# A nanobody interface with a peroxiredoxin

The target is a peroxiredoxin from Paraglaciecola.

Target sequence: MNYEKLTPGANFPSIQVLDKEGKTQSLVAPQQADNWTLLVVYRGVHCPICSKYLTQLQEMRSQFQDINVDIVAVSADSVEQLNTKLADVSVEFPVYAGLNKDHMRKLGLYVSQPTSDAETDHDFPEPGLFVINNDNKVQVLEIANSPFVRPDLKMLVSGLGYTRKNNYPIRGTKTI

Starting nanobody, numbered sequentially rather than by an antibody scheme: EVQLVESGGGLVQAGGSLRLSCVASGITLKDYAMAWYRQPPGNERDWVATIYKGKTYYADSVKGRFTVSRDNAKNTLYLQMNSLEPEDTATYYCWDYDYDIWGQGTLVTVSS

Computed backbone of the complex, before any changes:
Amino acid sequence: MNYEKLTPGANFPSIQVLDKEGKTQSLVAPQQADNWTLLVVYRGVHCPICSKYLTQLQEMRSQFQDINVDIVAVSADSVEQLNTKLADVSVEFPVYAGLNKDHMRKLGLYVSQPTSDAETDHDFPEPGLFVINNDNKVQVLEIANSPFVRPDLKMLVSGLGYTRKNNYPIRGTKTI
Amino acid sequence: EVQLVESGGGLVQAGGSLRLSCVASGITLKDYAMAWYRQPPGNERDWVATIYKGKTYYADSVKGRFTVSRDNAKNTLYLQMNSLEPEDTATYYCWDYDYDIWGQGTLVTVSS
């Protein structure tokens, strides 16, 4: 099987997902001027640790907006499962459902089978975090296999502020 | 080659009904998401309905009047439109989630 990993500086793939009403949406919308996107892929409604991270993203949303970074989150949940999560977690940024296995493959995400039918009813991605710049290039990517280790959002917003202010280049692009 | 072809549009009086079809070729439809969109004259393309894994979702403006369905054996997506009003006048497009492709569209004109 030829598996190609999403890399820094690559074009972010075109991915269509579902919003809380079941309307189809582009996962990363066309950028206005110089806005970037922080995309958070989370495990789903069954993940309480994911809820804490989404809450932290909401608490820090204005700090990201101050550096022209919009937040979007997505899971492999159904629209119904998404709405259950949103009843529990109050966020103002878009949260999408319907990330499928082809999308997970394109993004290089690790995928888990449920440990039981009580956990959830579908395979789901382990955590992923992507920053997409206004040229649709992958600025930052962090792909994890563990729900217990997450990027530090305070360090991220500070580092993105530095990067945008100084035109710091995308790192990790050397091929070997 | 993957294609979507819409049909079933036409002129209808307000209160009437139409059934749109979208036939897929070059692919086999599955339980992935498919959607109907519409583009009113001089306006942007608006979402109408989605079908995904046997469940259906509708824009508020069409709920209770439109029904999306899929027949995988016929490789066909349907949109049943009842109680049509002049504001439903648009070119209707189907969209396939997996291939991210659009049909050519079929025009629906609702006269008052």

Every structure and every effect on binding described here comes from computation, not experiment.

## CDR3 and neighboring positions

Trial 1. Binder T50 hydrogen-bonds to the backbone of target G22, W95 packs against target Q16 and T24, and D100 hydrogen-bonds to target S14. Do T50K, W95N and D100Y together undermine what the starting design does well?

Prediction: Yes, severely. No reliable bound arrangement emerges. Losing the broad tryptophan ring could contribute, but the three effects cannot be separated.

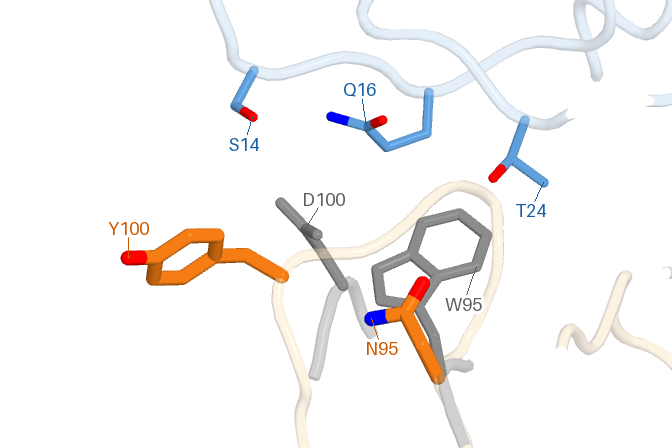
Binder D100Y and W95N overlaid on the earlier pose near target S14, Q16 and T24, with old side chains gray, new ones orange and target residues blue. These views use one predicted model apiece and draw its polar contacts as dashes; only those that persist from model to model count as bonds in the text.

Trial 2. Binder D98 sits close to target D102, which is also negative. Should I expect D98N to boost binding?

Prediction: Yes, a boost is likely. N98 only grazes target N100, D102 and H103, while binder Y97 adds packing against target V17. Asparagine keeps the shape of aspartate without its charge, which probably relieves repulsion. D98N enters the working design.

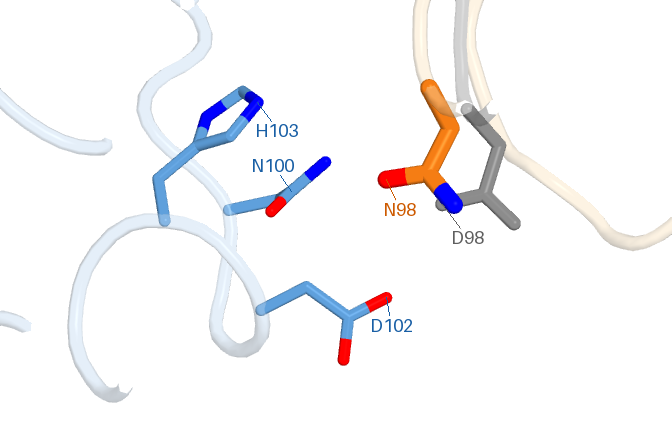
Binder D98N with target N100, D102 and H103.

Trial 3. Binder Y97 rests against target Q16, V17 and H103 and hydrogen-bonds to the backbone of target G98. What does Y97K do to affinity?

Prediction: It lowers it sharply, leaving the binder's placement uncertain. Lysine may bring a charge into a spot better suited to nonpolar packing.

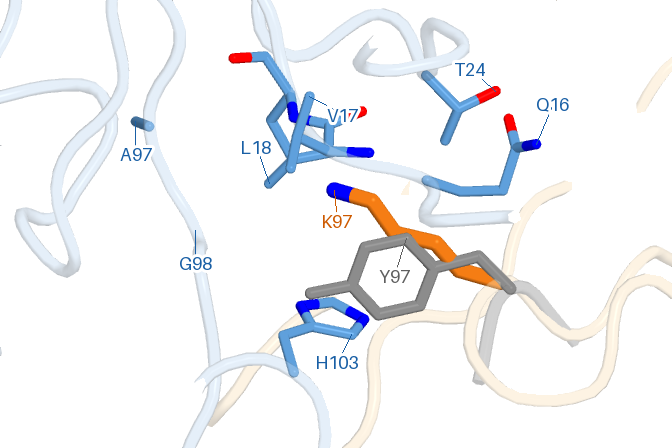
Binder Y97K overlaid on the earlier pose near target Q16, V17, G98 and H103.

Trial 4. Binder T50, in CDR2, hydrogen-bonds to the backbone of target G22. Does T50Y weaken binding?

Prediction: Yes, greatly, and no dependable complex is modelled. A tyrosine ring is probably too large where a short threonine reaches the target's backbone.

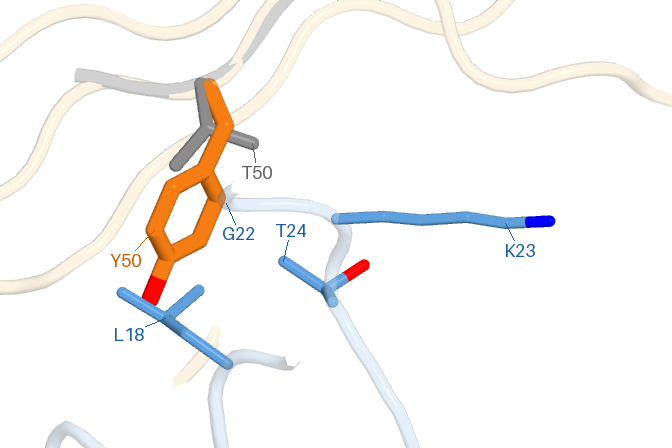
Binder T50Y overlaid on the earlier pose near target L18, G22, K23 and T24.

Trial 5. Binder Y32, in CDR1, hydrogen-bonds to target D102. Does Y32R undermine the working design's hold on the target?

Prediction: Yes, badly. Arginine could in principle pair with D102, yet the binder finds no convincing position. The contacts do not explain why.

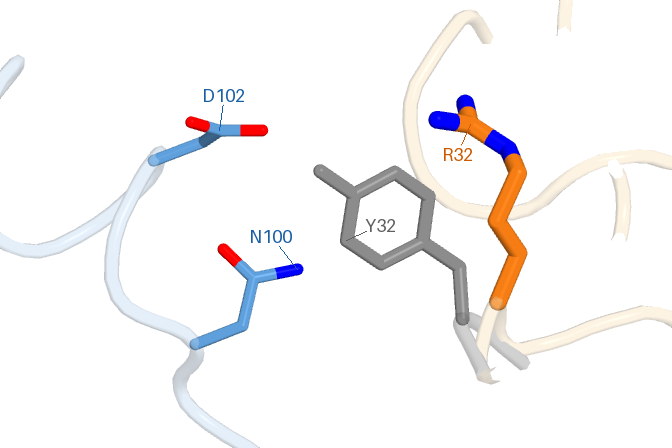
Binder Y32R overlaid on the earlier pose near target N100 and D102.

Trial 6. Binder N98 lies in light contact with target N100, D102 and H103. Should I expect R at this position, the edit N98R, to boost binding?

Prediction: No, expect a steep decline, with no trustworthy docking. Removing a negative charge helped here, but a positive one does not extend the benefit, perhaps because arginine is too long.

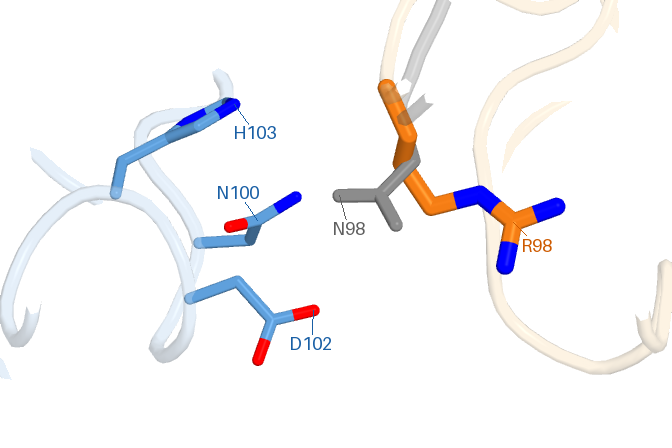
Binder N98R overlaid on the earlier pose near target N100, D102 and H103.

Trial 7. Binder Y97 still contacts target Q16, V17, H103 and the G98 backbone. What does Y97L do to affinity?

Prediction: It raises it. L97 packs against target Q16 and T24, giving up the hydrogen bond. Given the lysine result, a compact, uncharged side chain seems to matter more than polar bonding here. Y97L is carried forward.

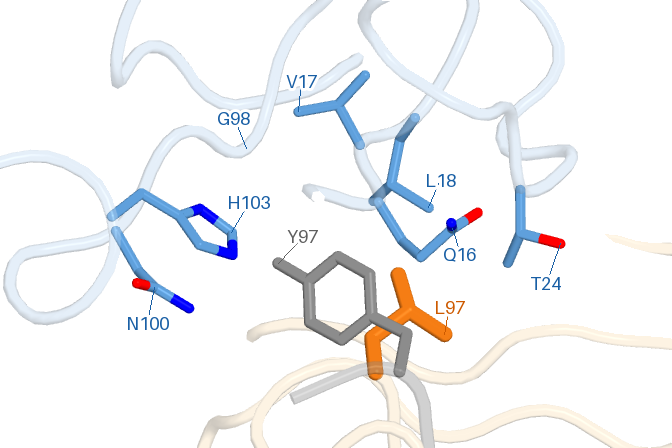
Binder Y97L with target Q16, V17, T24, G98 and H103.

## CDR2 and the patch around target V79

Trial 8. Binder K53 just brushes target A76. Does K53D weaken binding?

Prediction: No, binding looks unaffected. D53 has no lasting contact, and binder N98 loses a hydrogen bond to target D102. Position 53 is probably too peripheral at this stage for its charge to matter. The working design keeps K53.

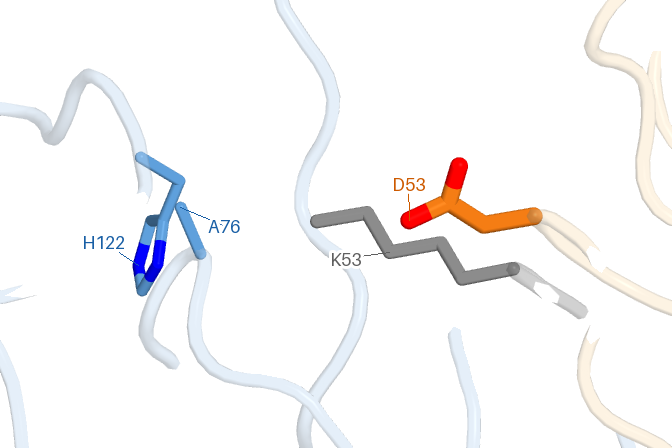
Binder K53D with target A76 and H122.

Trial 9. Binder Y52 packs against target L18 and G98. Does Y52E undermine what the working design does well?

Prediction: No, it builds on it. E52 lies against target S78 and V79 and hydrogen-bonds to the V79 backbone, where a carboxylate can accept a bond from the amide. Binder K53 now reaches target S78, and framework Y37 gains packing and a backbone hydrogen bond at target T24.

These gains apparently outweigh the loss of binder Y57's bond to target E80, L97's packing on target Q16 and a bond from N98 to target N100. Y52E is kept.

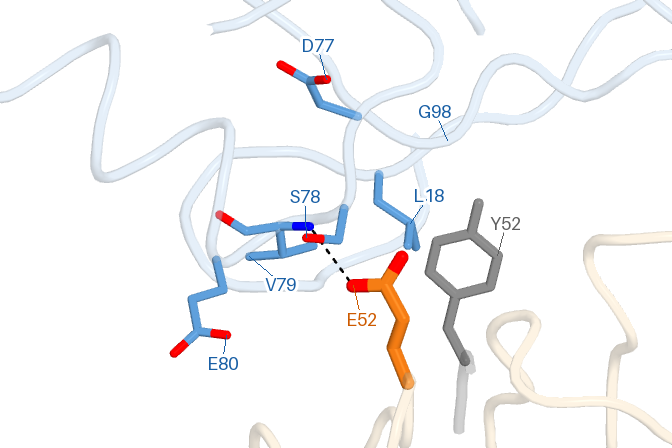
Binder Y52E with target L18, S78, V79 and G98.

Trial 10. Binder Y57 covers target E21, G22 and V79. Should I expect Y57N to boost binding?

Prediction: No, expect a large drop and no well-defined complex. Asparagine is probably too small and polar to replace a ring spanning these two stretches of the target.

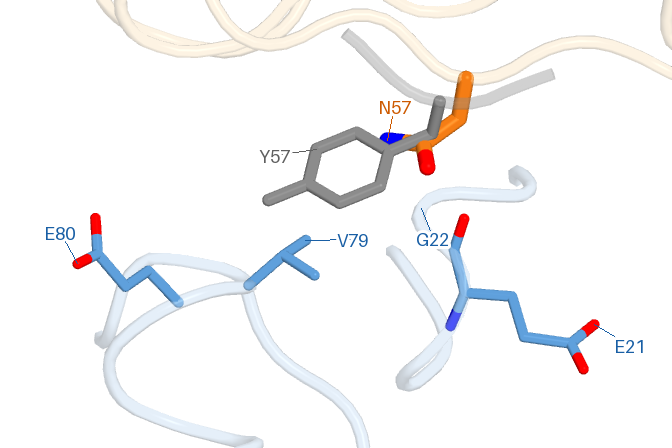
Binder Y57N with target E21, G22, V79 and E80.

Trial 11. Binder T28 has no stable contact, A33 skims target L18, and K53 now packs against target S78 and forms a salt bridge with target D121. What do T28D, A33V and K53G together do to affinity?

Prediction: They lower it. V33 packs against L18, but neither D28 nor G53 engages the target, and binder Y37 loses its packing and backbone bond at target T24. Losing the lysine is a plausible cause, though this trial cannot isolate it.

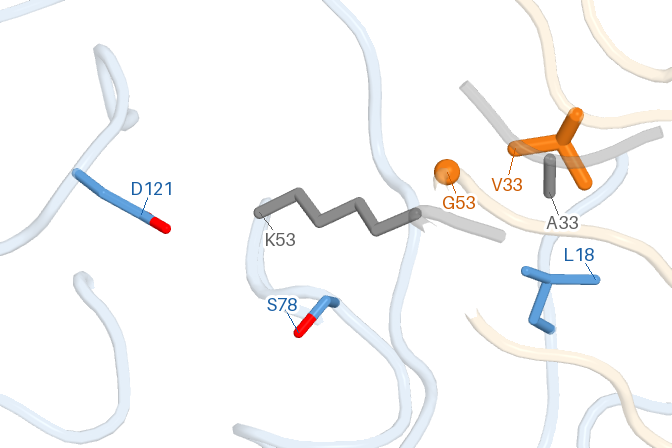
Binder K53G and A33V with target L18, S78 and D121.

Trial 12. Binder K53 contacts target S78 and D121. Does K53G alone weaken binding?

Prediction: Yes, it does. Both contacts vanish, as does binder Y37's bond to the target T24 backbone. This position tolerated aspartate earlier, so the lysine seems to have become useful once Y52E brought it within reach of partners.

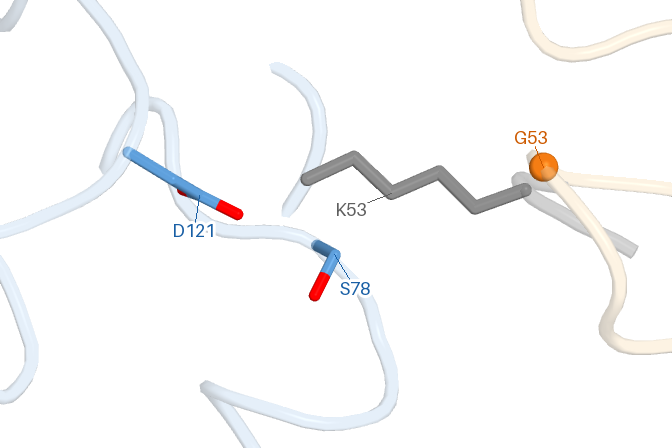
Binder K53G with target S78 and D121.

Trial 13. Binder L29 and G54 make no persistent contact, while K53 meets target S78 and D121. Do L29I, K53G and G54S undermine the working design?

Prediction: Yes, they do. None of the new residues holds on to the target. Binder T50 gains packing on target L18, among other shifts, but the decline resembles that from K53G alone, suggesting the added edits cannot make up for it.

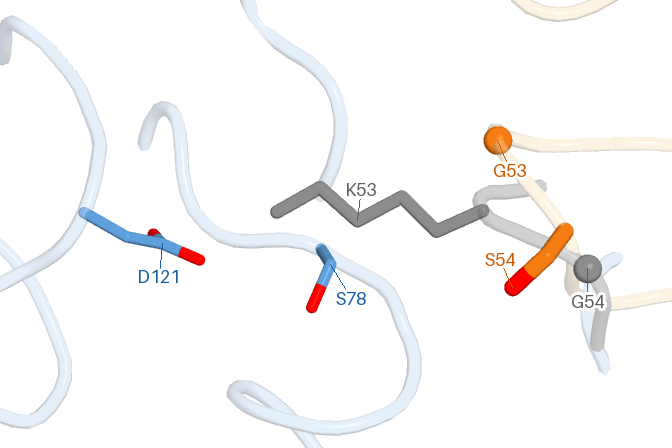
Binder K53G and G54S with target S78 and D121.

## The three CDRs around target Q16 and L18

Trial 14. Binder L97 now packs against target G98, and its backbone hydrogen-bonds to target N100. Should I expect L97Y to boost binding?

Prediction: No, expect a major decline. Y97 packs against target Q16, V17, G98 and H103 and bonds to the Q16 and G98 backbones. However, binder Y37 loses its bond to the target T24 backbone, and N98 loses its backbone bond to target N100. The larger ring may gain local contacts at the expense of the overall fit.

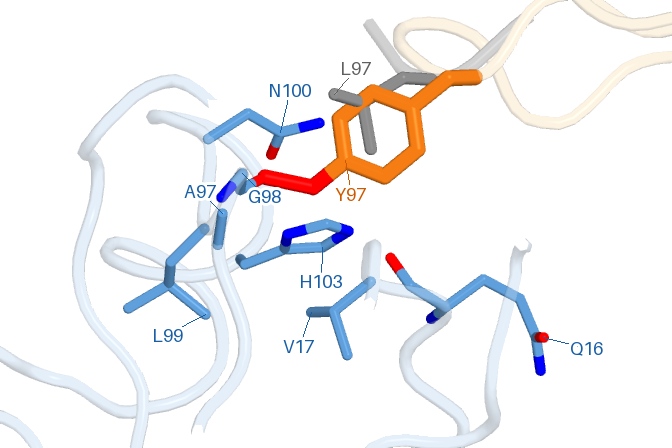
Binder L97Y with target Q16, V17, G98, N100 and H103.

Trial 15. Binder E52 engages target S78 and V79, Y57 covers target E21, G22 and V79, and L97 meets target G98 and N100. What do E52L, Y57K and L97I together do to affinity?

Prediction: They lower it drastically, and the bound position becomes unreliable. The edits remove a hydrogen-bonding carboxylate and an aromatic ring and alter the branching at position 97, so none can be singled out.

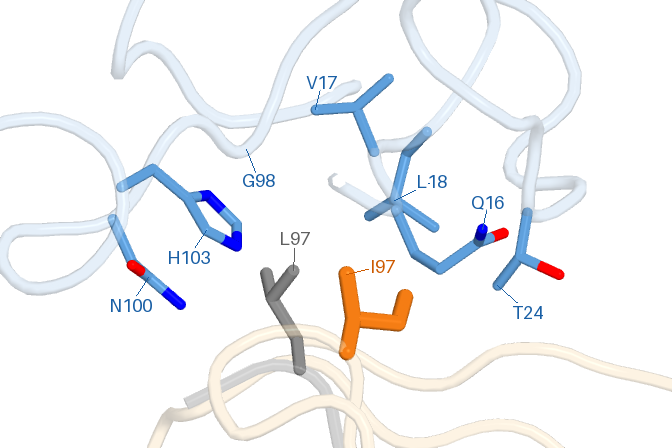
Binder L97I overlaid on the earlier pose near target Q16, T24, G98 and N100.

Trial 16. Binder A33 is at the edge of target L18, E52 holds target S78 and V79, and the N98 backbone bonds to target N100. Do A33V, E52H and N98D weaken binding?

Prediction: Yes, they do. V33 and H52 both pack against L18, and D98 hydrogen-bonds to N100. The bond to the V79 backbone is gone, as is packing by binder K53 and Y37. That loss or the restored negative charge at position 98 could account for the decline.

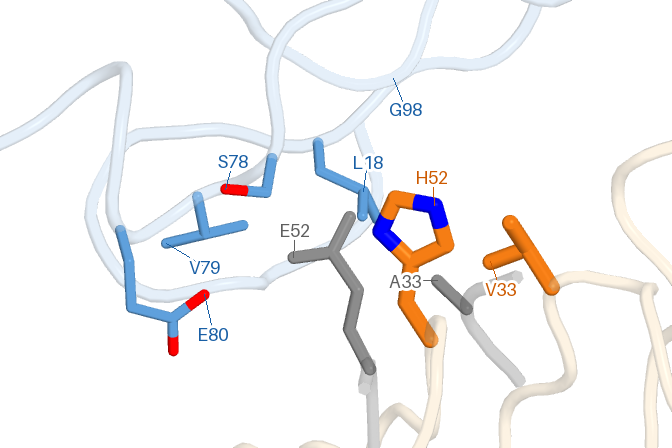
Binder E52H and A33V with target L18, S78 and V79.

Trial 17. Binder D100 now lies against target Q16. Does D100F undermine what the working design does well?

Prediction: Yes, heavily, with no credible binding arrangement. A bulky, nonpolar ring may be a poor match for this polar part of the target.

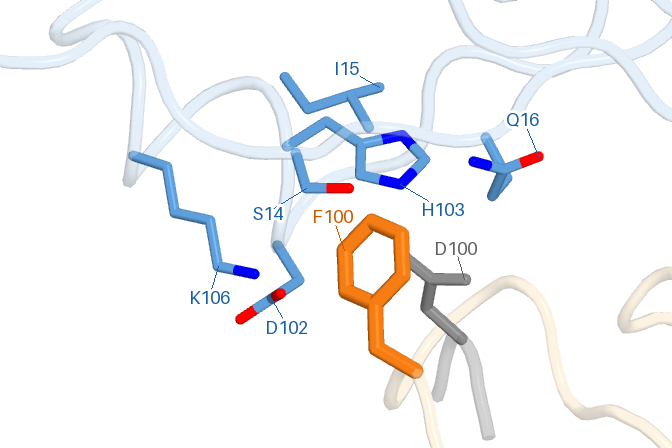
Binder D100F overlaid on the earlier pose near target S14, Q16, D102 and K106.

Trial 18. Binder Y32 and G54 have no consistent contact at this point, and A33 lightly meets target L18. Should I expect Y32D, A33V and G54S to boost binding?

Prediction: Yes, a boost is likely. V33 and binder T50 pack against L18, and L97 against target T24, while D32 and S54 make no steady contact. Binder Y37 loses its packing and backbone bond at T24, and K53 its packing on target S78. Better cover of L18 is a plausible reason, but A33V also appeared in weaker variants and is never tested alone. All three edits are kept.

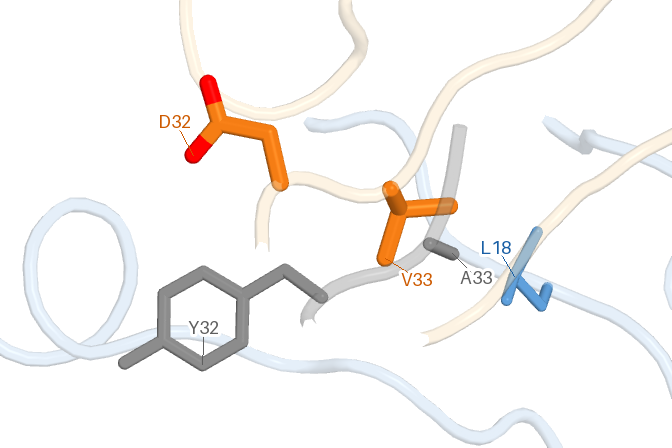
Binder A33V and Y32D with target L18.

## What this target wants from a binder

The best design overall carries Y32D, A33V, Y52E, G54S, Y97L and D98N. Its interface is modelled with confidence, and it is predicted to bind far better than the start.

Final sequence: EVQLVESGGGLVQAGGSLRLSCVASGITLKDDVMAWYRQPPGNERDWVATIEKSKTYYADSVKGRFTVSRDNAKNTLYLQMNSLEPEDTATYYCWDLNYDIWGQGTLVTVSS

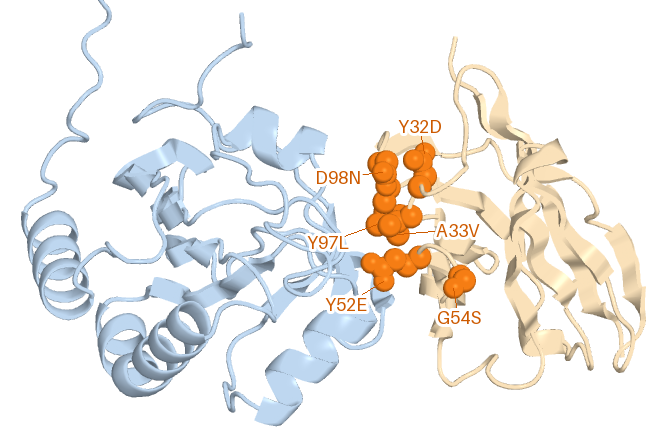
The final complex, with the target pale blue, the binder pale orange and side chains that differ from the start as orange spheres.

The predictions favor nonpolar cover over the target's stretch from Q16 to T24. Binder W95 lies on Q16 and T24, L97 on T24, W47 on G22 and K23, and V33 and T50 on L18. Hydrogen bonds from binder Y37 to target T24 and from T50 to the target G22 backbone complete this patch. Small, polar threonine is preferred to tyrosine at binder position 50, and leucine to tyrosine or lysine at 97.

Around target V79, they favor an aromatic ring at binder 57, glutamate at 52 to bond with the backbone, and K55 paired with target E80. With E52 present, lysine at 53 is preferred to glycine, although it is not among the final design's main contacts. Near target D102, neutral asparagine suits binder position 98 better than aspartate or arginine.

The predictions argue against arginine at binder 32, phenylalanine at 100 and asparagine at 57. On this target, an opposite charge or a larger side chain appears to be no substitute for a good fit.